# Designing an antibody against an Alkalibacter acyl-CoA thioesterase

This site on the Alkalibacter acyl-CoA thioesterase mixes greasy methionines and leucines with charged glutamates and arginines. An antibody Fv must cover the hydrophobic groups without stranding the charges away from water.

Target sequence: MKKDRYHRKVFYYETDKMGIVHHANYIRMMEEARIHLLENLGLPYDRLEEMGLMIPVLHAECKYKIPLRFGDAFQIDMVITEMTGVRMSIVYTIYGEDGITIHATGSTKHAFVDEQLHPIRLRRRFPEVYEMLLMTTLNKKEESK

Starting Fv: VH: QVQLVQSGAEVKKPGSSVKVSCKASGGSINKGAVSWVRQAPGQGLEWMGWIHSRVDKINYAQKFQGRVIITADESSNTAYMELNSLKSEDTAVYYCAKGEFKFDKKQKELHLFFLGIWGQGTMVTVSS VL: DIVLTQTPLSLPVSLGDQASISCRSSQSLEYDDGTSYLHWYLQKPGQSPKLLIYKASNRFSGVPDRFSGSGSGTDFTLKISRVEAEDLGVYFCSQNQLPKAYTFGAGTKLELK

Here is the predicted structure of the unmutated complex.
């Protein structure tokens, strides 16, 4: 397979007076891509929440290179770059319609917590989720004992 | 429910290759890993390898490393197992099998890494 | 490599008997969550294998409650409380060191006396 990138067109409400995507909406686009990846791995987020697993964002950043405009098609490639049993880091590349031109890059960092927002060890509480996320990680490091 | 339908029986000569297909319906071949397991006549089950194409991972059993190629084609929703340099000892029924991504609300479980869905099997006979 | 050893290899029974099949692993199958990743399959004559028990003791969907699995670590048992004709066939234990290689025991043939 080639990677399954998240893709869609820019909506009108995502743009500002200059006709370009507002910088904050890139964070939402990254969230959409993250949810898409989890669904493709068989880990839809609503099901994870029903199991008592939450994955809040601790840090988000985006670097803007070439504006996206209303009606532009874009594609997001994402890679889990680090995964421990308590934290996860993701890097995003936002391409234009051609799948080559980079419009933005970003990253997010996440924690694994229960419904009361207490940290959990994913390997102990949700081993199949842990192993699936670890398997998708570019530079995987297994949690020590 | 995902169902796996395999290609038909084959008769092959020693030294040749066979490629068995495994088509998924009612779900995606790429959700979860697809394993290949064979069973020689009167013998037990022997795992050959798996592919998890969504994450670009393949794992082959040591016995078959270098002779087996496992692939998946998302567009046709089909996985393939090719076994090269066939010998009479390779005469067996070849099964594809997978876990389905399935959340059981009552048991609060994911069915991800065990083989709950099996194809019907493909007999490959290697004879001169 | 993990080796699974099943005993007995053949188990003659009468219908209505209780049956017990053992599987021993060369290494612990226990994961950090305290569960053991040992599964049981039944293969009836002319059919593909079917999953019965996963993670040592959990019945798969549609499996009758006369089947039960127990054990942890290295020693596992499958029990059938009252054997029925549809239960005849070959039983395999299997392990899958998440998400690594699978291995199978050699099988136990449950057959009529």
């Amino acid at each position: 397979m080639k990677k399954d990138r998240y893709h869609r067109k820019v909506f009108y409400y995502e743009t500002d007076k200059m006709g370009i995507v507002h910088h904050a909406n890139y964070i939402r686009m990254m969230e959409e891509a993250r949810i898409h990846l989890l669904e493709n791995l068989g880990l839809p987020y609503d099901r994870l929440e029903e199991m008592g697993l939450m994955i809040p964002v601790l840090h988000a950043e985006c670097k803007y290179k070439i504006p996206l405009r209303f009606g532009d098609a874009f594609q997001i490639d994402m890679v889990i770059t680090e995964m421990t049993g308590v934290r996860m880091s993701i890097v995003y590349t936002i391409y234009g319609e051609d799948g080559i031109t980079i419009h933005a890059t970003g990253s997010t960092k996440h924690a694994f917590v229960d419904e009361q927002l207490h940290p959990i060890r994913l390997r102990r509480r949700f081993p199949e989720v842990y192993e699936m996320l670890l398997m998708t990680t570019l530079n995987k490091k297994e949690e020590s004992k | 429910q995902v169902q796996l339908v395999q290609s038909g029986a084959e008769v092959k000569k020693p030294g040749s290759s066979v490629k068995v297909s495994c088509k998924a319906s009612g779900g995606s071949i790429n959700k979860g890993a697809v394993s290949w397991v064979r069973q020689a006549p009167g013998q037990g089950l022997e795992w050959m390898g798996w592919i998890h194409s969504r994450v670009d991972k393949i794992n082959y059993a040591q016995k078959f490393q270098g002779r087996v190629i496992i692939t998946a084609d998302e567009s046709s929703n089909t996985a393939y197992m090719e076994l090269n340099s066939l010998k009479s000892e390779d005469t067996a029924v070849y099964y594809c099998a997978k876990g389905e991504f399935k959340f059981d609300k009552k048991q609060k479980e994911l069915h991800l890494f065990f083989l709950g869905i099996w194809g019907q099997g493909t007999m490959v006979t290697v004879s001169s | 490599d993990i080796v699974l050893t099943q005993t007995p290899l053949s188990l003659p029974v009468s219908l209505g008997d209780q049956a017990s099949i053992s599987c021993r692993s060369s290494q612990s199958l226990e994961y950090d969550d305290g569960t053991s990743y040992l599964h049981w399959y039944l293969q009836k004559p002319g059919q593909s294998p079917k999953l019965l028990i996963y993670k040592a003791s959990n019945r798969f969907s549609g499996v009758p409650d006369r089947f039960s699995g127990s054990g942890s670590g290295t020693d596992f048992t499958l029990k059938i409380s009252r054997v029925e004709a549809e239960d005849l066939g070959v039983y395999f234990c299997s392990q899958n060191q998440l998400p690594k290689a699978y291995t199978f025991g050699a099988g136990t043939k449950l057959e009529l006396k």

All structures and binding outcomes here come from computational prediction, not measurement. Numbering is sequential along each chain; antibody residues are marked VH or VL, and unmarked residues are the target's. Each candidate is compared with the parent sequence, the best design so far.

## VL Y to Q at position 31, VL P to I at position 99

VL Y31 lies against R123 and P127 and hydrogen-bonds to E131, while VL P99 touches E131 and M135. Can glutamine and isoleucine stand in?

The candidate shows a large predicted loss, with no reliable binding pose. Glutamine can hydrogen-bond but lacks tyrosine's flat packing face, which may matter here.

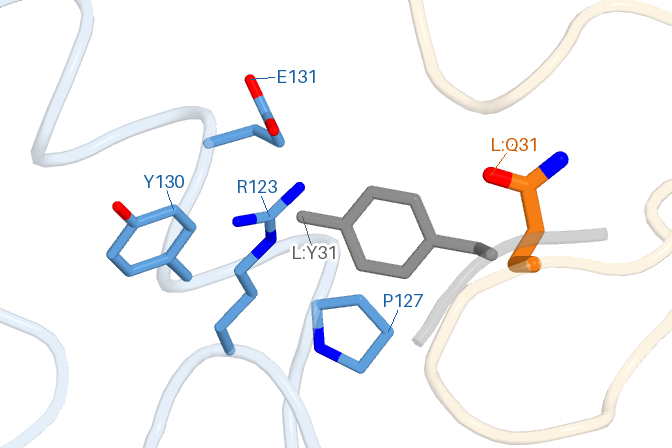
VL Y to Q at position 31 near R123, P127 and E131, with the old side chain gray, the new orange and the target blue. The close-ups each come from a single predicted structure, whose polar contacts are dashed; a bond that most other predictions lack is treated as absent in the text.

## VH F to L at positions 103 and 113

In CDR-H3, VH F103 contacts R47, E50 and M51, and VH F113 contacts E128, E131 and M132. Will leucine serve at both?

The pair is expected to reduce affinity sharply, and the pose becomes uncertain. Hydrophobicity alone may not replace a broad ring at one or both positions.

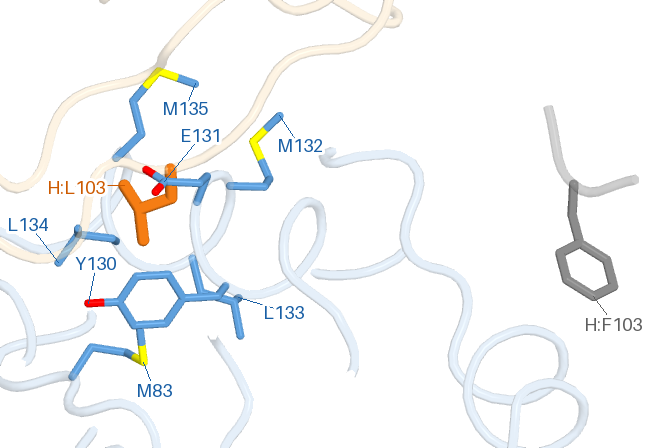
VH F to L at position 103, overlaid on the earlier pose, with E131, M132 and M135 drawn.

## VL D to V at position 33, VL P to F at position 99

VL D33 rests on R124 and P127, and VL P99 on E131 and M135. What does extra hydrophobic surface do?

Predicted affinity hardly changes, so the parent sequence stays. VL F99 adds M132, but VL V33 only grazes R124 and VL D32 loses its packing against R123. These effects may cancel.

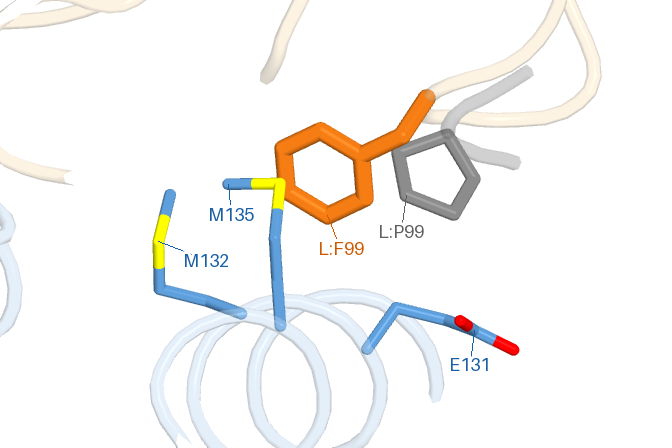
VL P to F at position 99 near E131, M132 and M135.

## VH F to Y at position 101, VL Y to D at position 31

VH F101 covers L41, G42 and M132, while VL Y31 hydrogen-bonds to E131. How do an added hydroxyl and a new charge fare?

This is expected to be a much weaker binder, without a dependable pose. Aspartate removes a ring and could repel E131, although the hydroxyl may also contribute.

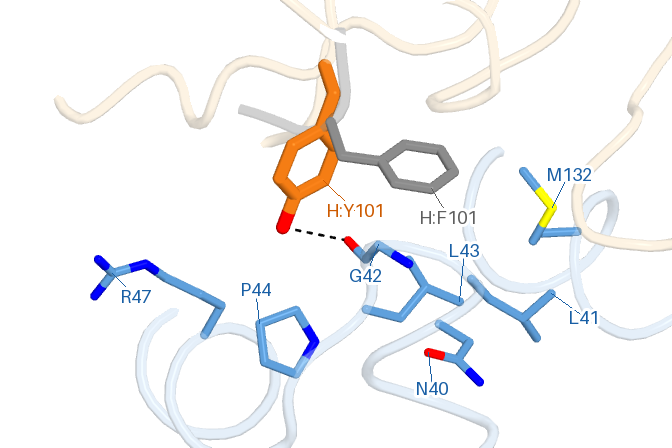
VH F to Y at position 101 near L41, G42 and M132.

## VH K to H at position 31, VH H to S at position 52

VH K31 brushes E39 and N40, and VH H52 sits against M132 and M135. Do shorter side chains suit them?

The result is a predicted loss and an uncertain pose. Serine may be too small to cover the methionines.

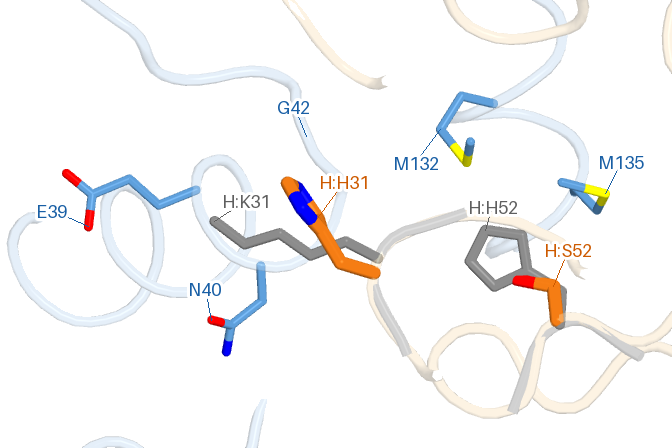
VH H to S at position 52 and K to H at position 31, near E39, N40, M132 and M135.

## VH R to L at position 54, VL D to N at position 33

VH R54 forms a salt bridge with D4 and touches N40, while VL D33 meets R124 and P127. What happens when both charges go?

The mutations are expected to enhance affinity, and both enter the parent sequence. VH L54 retains contact with D4 and N40 and adds L41; VL N33 keeps the same neighbors. Hydrophobic packing may outweigh the salt bridge, since charges pay to shed water.

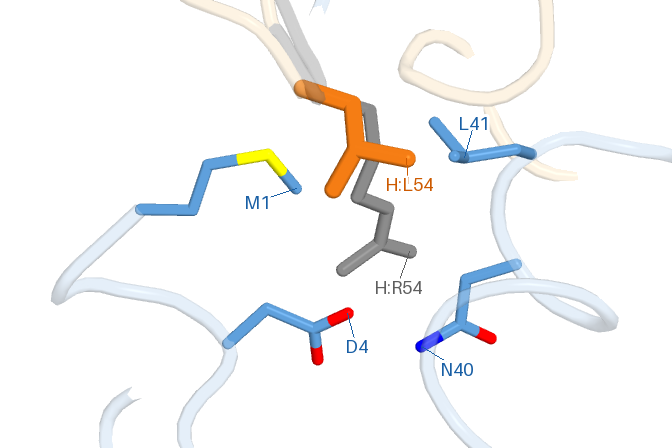
VH R to L at position 54 near M1, D4, N40 and L41.

## VH F to M at position 101, VH L to P at position 110

VH F101 now touches L41 and G42, and VH L110 touches L43 and M51. Are other nonpolar shapes equivalent?

A weaker binder is expected. VH M101 contacts G42 and L43, VH P110 contacts M51 and V129, and VL Y37 loses its hydrogen bond to E128. Proline's constrained backbone may reshape the loop.

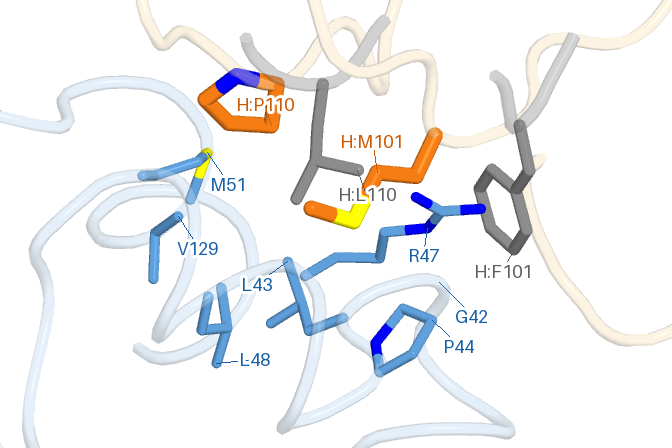
VH L to P at position 110 and F to M at position 101, near G42, L43, M51 and V129.

## VH F to L at position 113, VL Y to G at position 37

Both rings contact E128, VL Y37 with a hydrogen bond, and VH F113 also reaches E131 and M132. Can the interface spare them?

The predicted loss is large. Neither replacement holds steady contact, the pose shifts, and VL Y31 loses its bond to E131. Together, the rings probably help seat this helix.

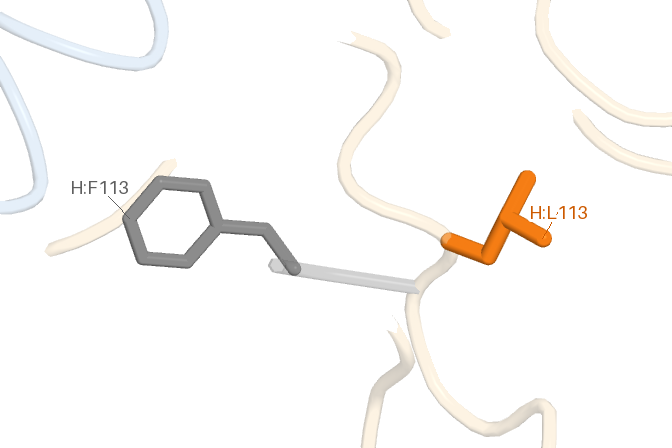
VH F to L at position 113, with the old binder overlaid on the new pose and no target residue near enough to draw.

## VH F to W at position 103, VL D to E at position 32

VH F103 lies on R47, E50 and M51, while VL D32 pairs with R123. What does enlarging each do?

It brings a predicted gain, and both mutations are carried forward. VH W103 keeps the same partners, and VL E32 retains the salt bridge while adding a backbone-mediated hydrogen bond with R124. Broader coverage, longer reach or both could be responsible.

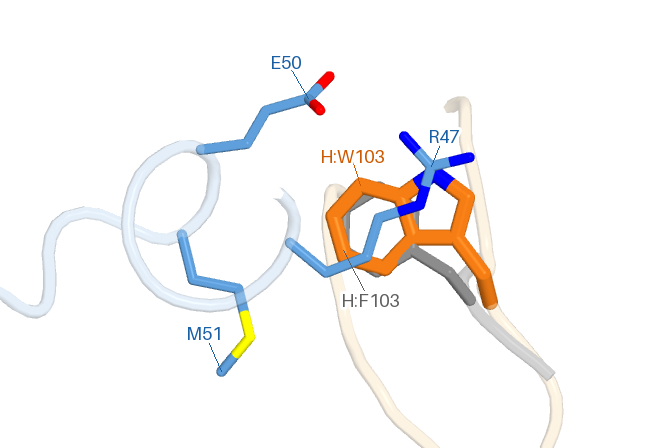
VH F to W at position 103 near R47, E50 and M51.

## VH F to S at position 113, VL E to W at position 32

VH F113 contacts E128, E131 and M132, and VL E32 engages R123 and R124. How does a ring removed from one place and added in another fare?

Affinity is expected to fall steeply. VH S113 makes no lasting contact, and VL W32 leans on R123 without a salt bridge. That packing apparently cannot cover the losses.

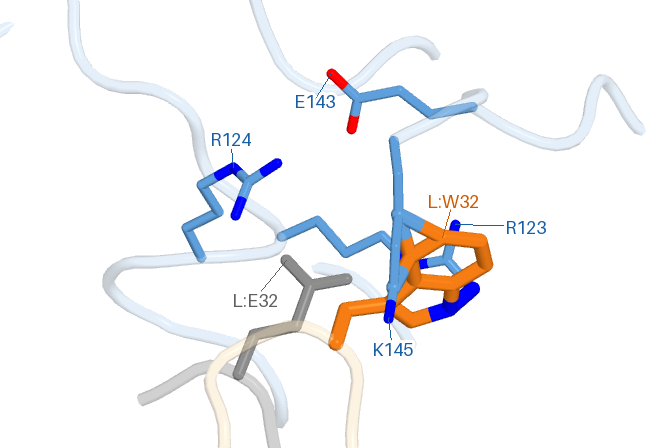
VL E to W at position 32 near R123 and R124.

## VH V to T at position 55, VH H to L at position 111

VH V55 touches M135 and T136, whereas VH H111 only skims E128. Does polarity matter here?

Predicted binding is about level, and neither mutation is kept. VH T55 exchanges M135 for M1, and VH L111 has no consistent partner. Threonine's valine-like shape and the marginal role of position 111 may explain the tolerance.

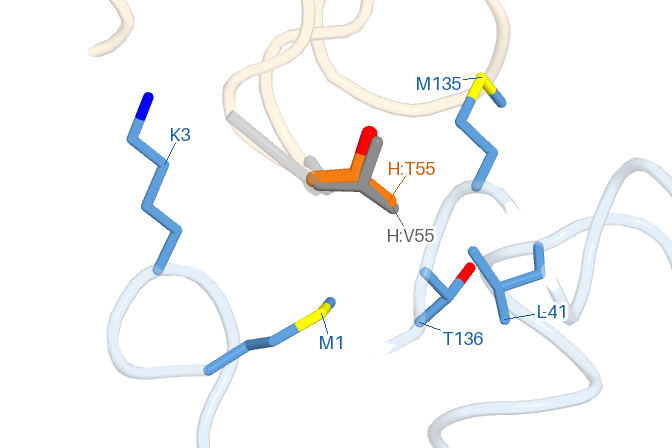
VH V to T at position 55 near M1, M135 and T136.

## VH K to L at position 57, VL E to D at position 32

VH K57 rests on M135 and hydrogen-bonds to N139, while VL E32 engages R123 and R124. Can shorter residues do these jobs?

The candidate is expected to be a far weaker binder. VH L57 touches both partners without the hydrogen bond, VL D32 keeps only the salt bridge, and VL Y37 loses its bond to E128. Lost hydrogen bonding may contribute, but hardly explains so large a drop.

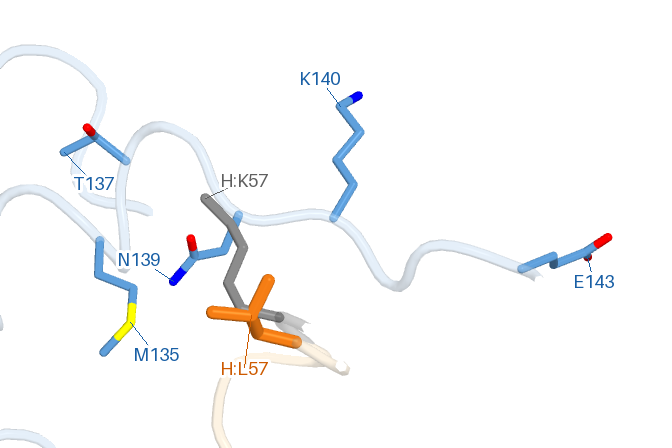
VH K to L at position 57 near M135 and N139.

## VH H to Y at position 52, VL P to F at position 99

VH H52 touches M132 and M135, and VL P99 touches E131 and M135. Do larger rings suit this patch?

Together they are expected to enhance affinity and join the parent sequence. VH Y52 rests on M132, VL F99 spans E131, M132 and M135, and VH F101 trades L41 for L43, E128 and M132. Aromatic faces plausibly suit methionine's polarizable sulfur, though neither mutation is isolated.

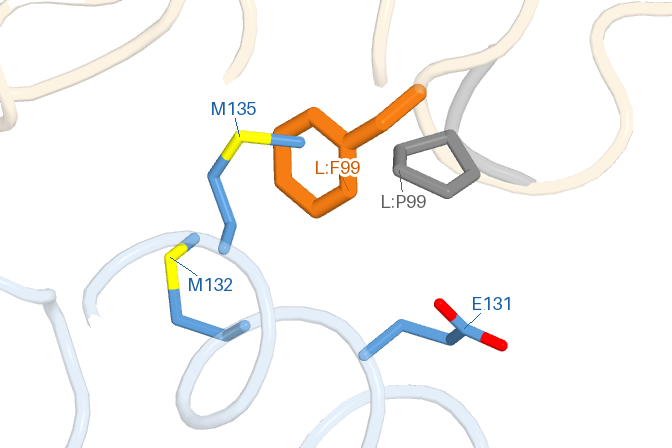
VL P to F at position 99 beside E131, M132 and M135.

## VH W to L at position 50, VH W to N at position 103

VH W50 covers M135, and VH W103 covers R47, E50 and M51. Are tryptophans needed?

Replacing both produces a large predicted loss. VH L50 has no stable contact, VH N103 touches only P44, and VH F101 changes partners. The smaller residues probably leave both patches underfilled.

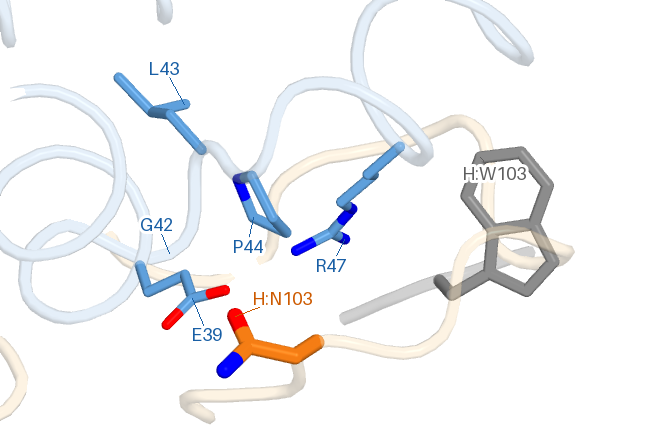
VH W to N at position 103 near P44 and R47, with the old binder overlaid on the new pose.

## VH K to R at position 57, VH F to W at position 101

VH K57 contacts M135, while VH F101 spans G42, L43, E128 and M132. What do bulkier relatives offer?

Expected affinity is essentially unchanged, and the parent sequence stands. Both keep their partners and add hydrogen bonds to the target backbone: VH R57 at M135 and T137, VH W101 at L41. However, VH R57 approaches the positive K140 and VH L112 loses a bond to E128, perhaps offsetting them.

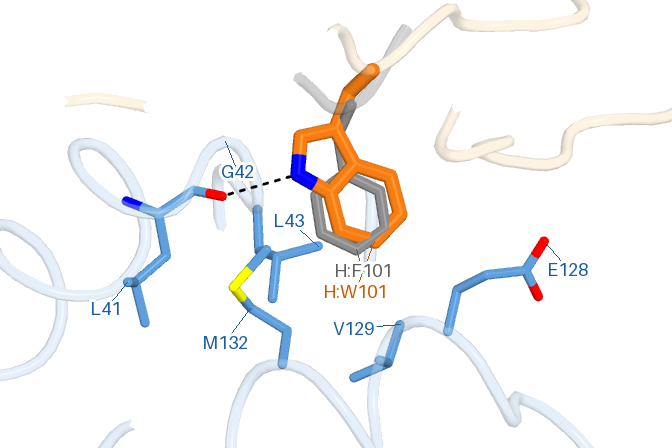
VH F to W at position 101 near L41, G42, L43, E128 and M132.

## VH L to S at position 110, VL F to H at position 99

VH L110 meets L43, R47 and M51, and VL F99 meets E131, M132 and M135. Can polar residues take over?

The change is expected to reduce affinity. VH S110 just grazes G42, and VL H99 retains only M135, suggesting a cost from lost hydrophobic coverage.

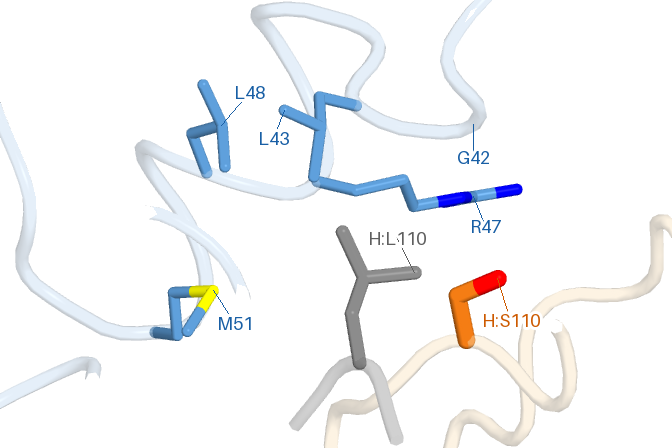
VH L to S at position 110 near G42, L43, R47 and M51.

## What this target wants

The best design combines VH Y52, L54 and W103 with VL E32, N33 and F99. It has a confidently modeled interface and a large predicted gain over the start.

Final Fv: VH: QVQLVQSGAEVKKPGSSVKVSCKASGGSINKGAVSWVRQAPGQGLEWMGWIYSLVDKINYAQKFQGRVIITADESSNTAYMELNSLKSEDTAVYYCAKGEFKWDKKQKELHLFFLGIWGQGTMVTVSS VL: DIVLTQTPLSLPVSLGDQASISCRSSQSLEYENGTSYLHWYLQKPGQSPKLLIYKASNRFSGVPDRFSGSGSGTDFTLKISRVEAEDLGVYFCSQNQLFKAYTFGAGTKLELK

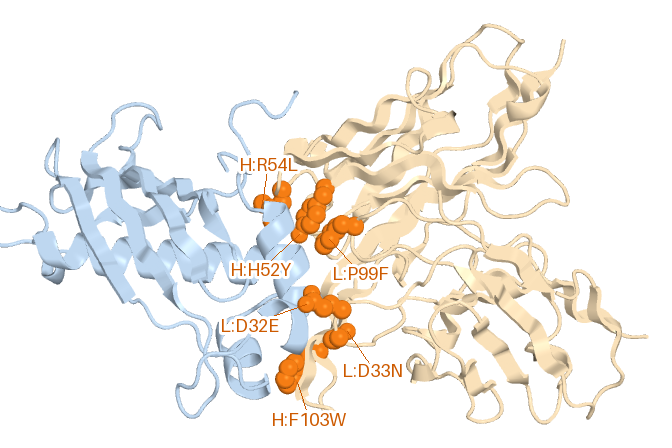
The final complex, with the target pale blue, the binder pale orange and the changed side chains as orange spheres.

Because mutations come in pairs, individual preferences remain inferences. The predictions favor aromatic rings around M132 and M135, supplied by VH W50, Y52 and F101 and VL F99. They also favor VH W103 and L110 over R47 and M51, and a nonpolar VH L54 near N40.

At the charged residues, they favor matched polar partners: VL E32 for R123, VL N33 for the R124 backbone, VL Y31 for E131, and VL Y37 and K55 for E128.

They argue against shrinking these rings, putting serine or proline at VH position 110, or introducing an acid beside E131. VH F113 is also best retained: it shows no steady contact in the final model, yet every candidate replacing it has a large predicted loss.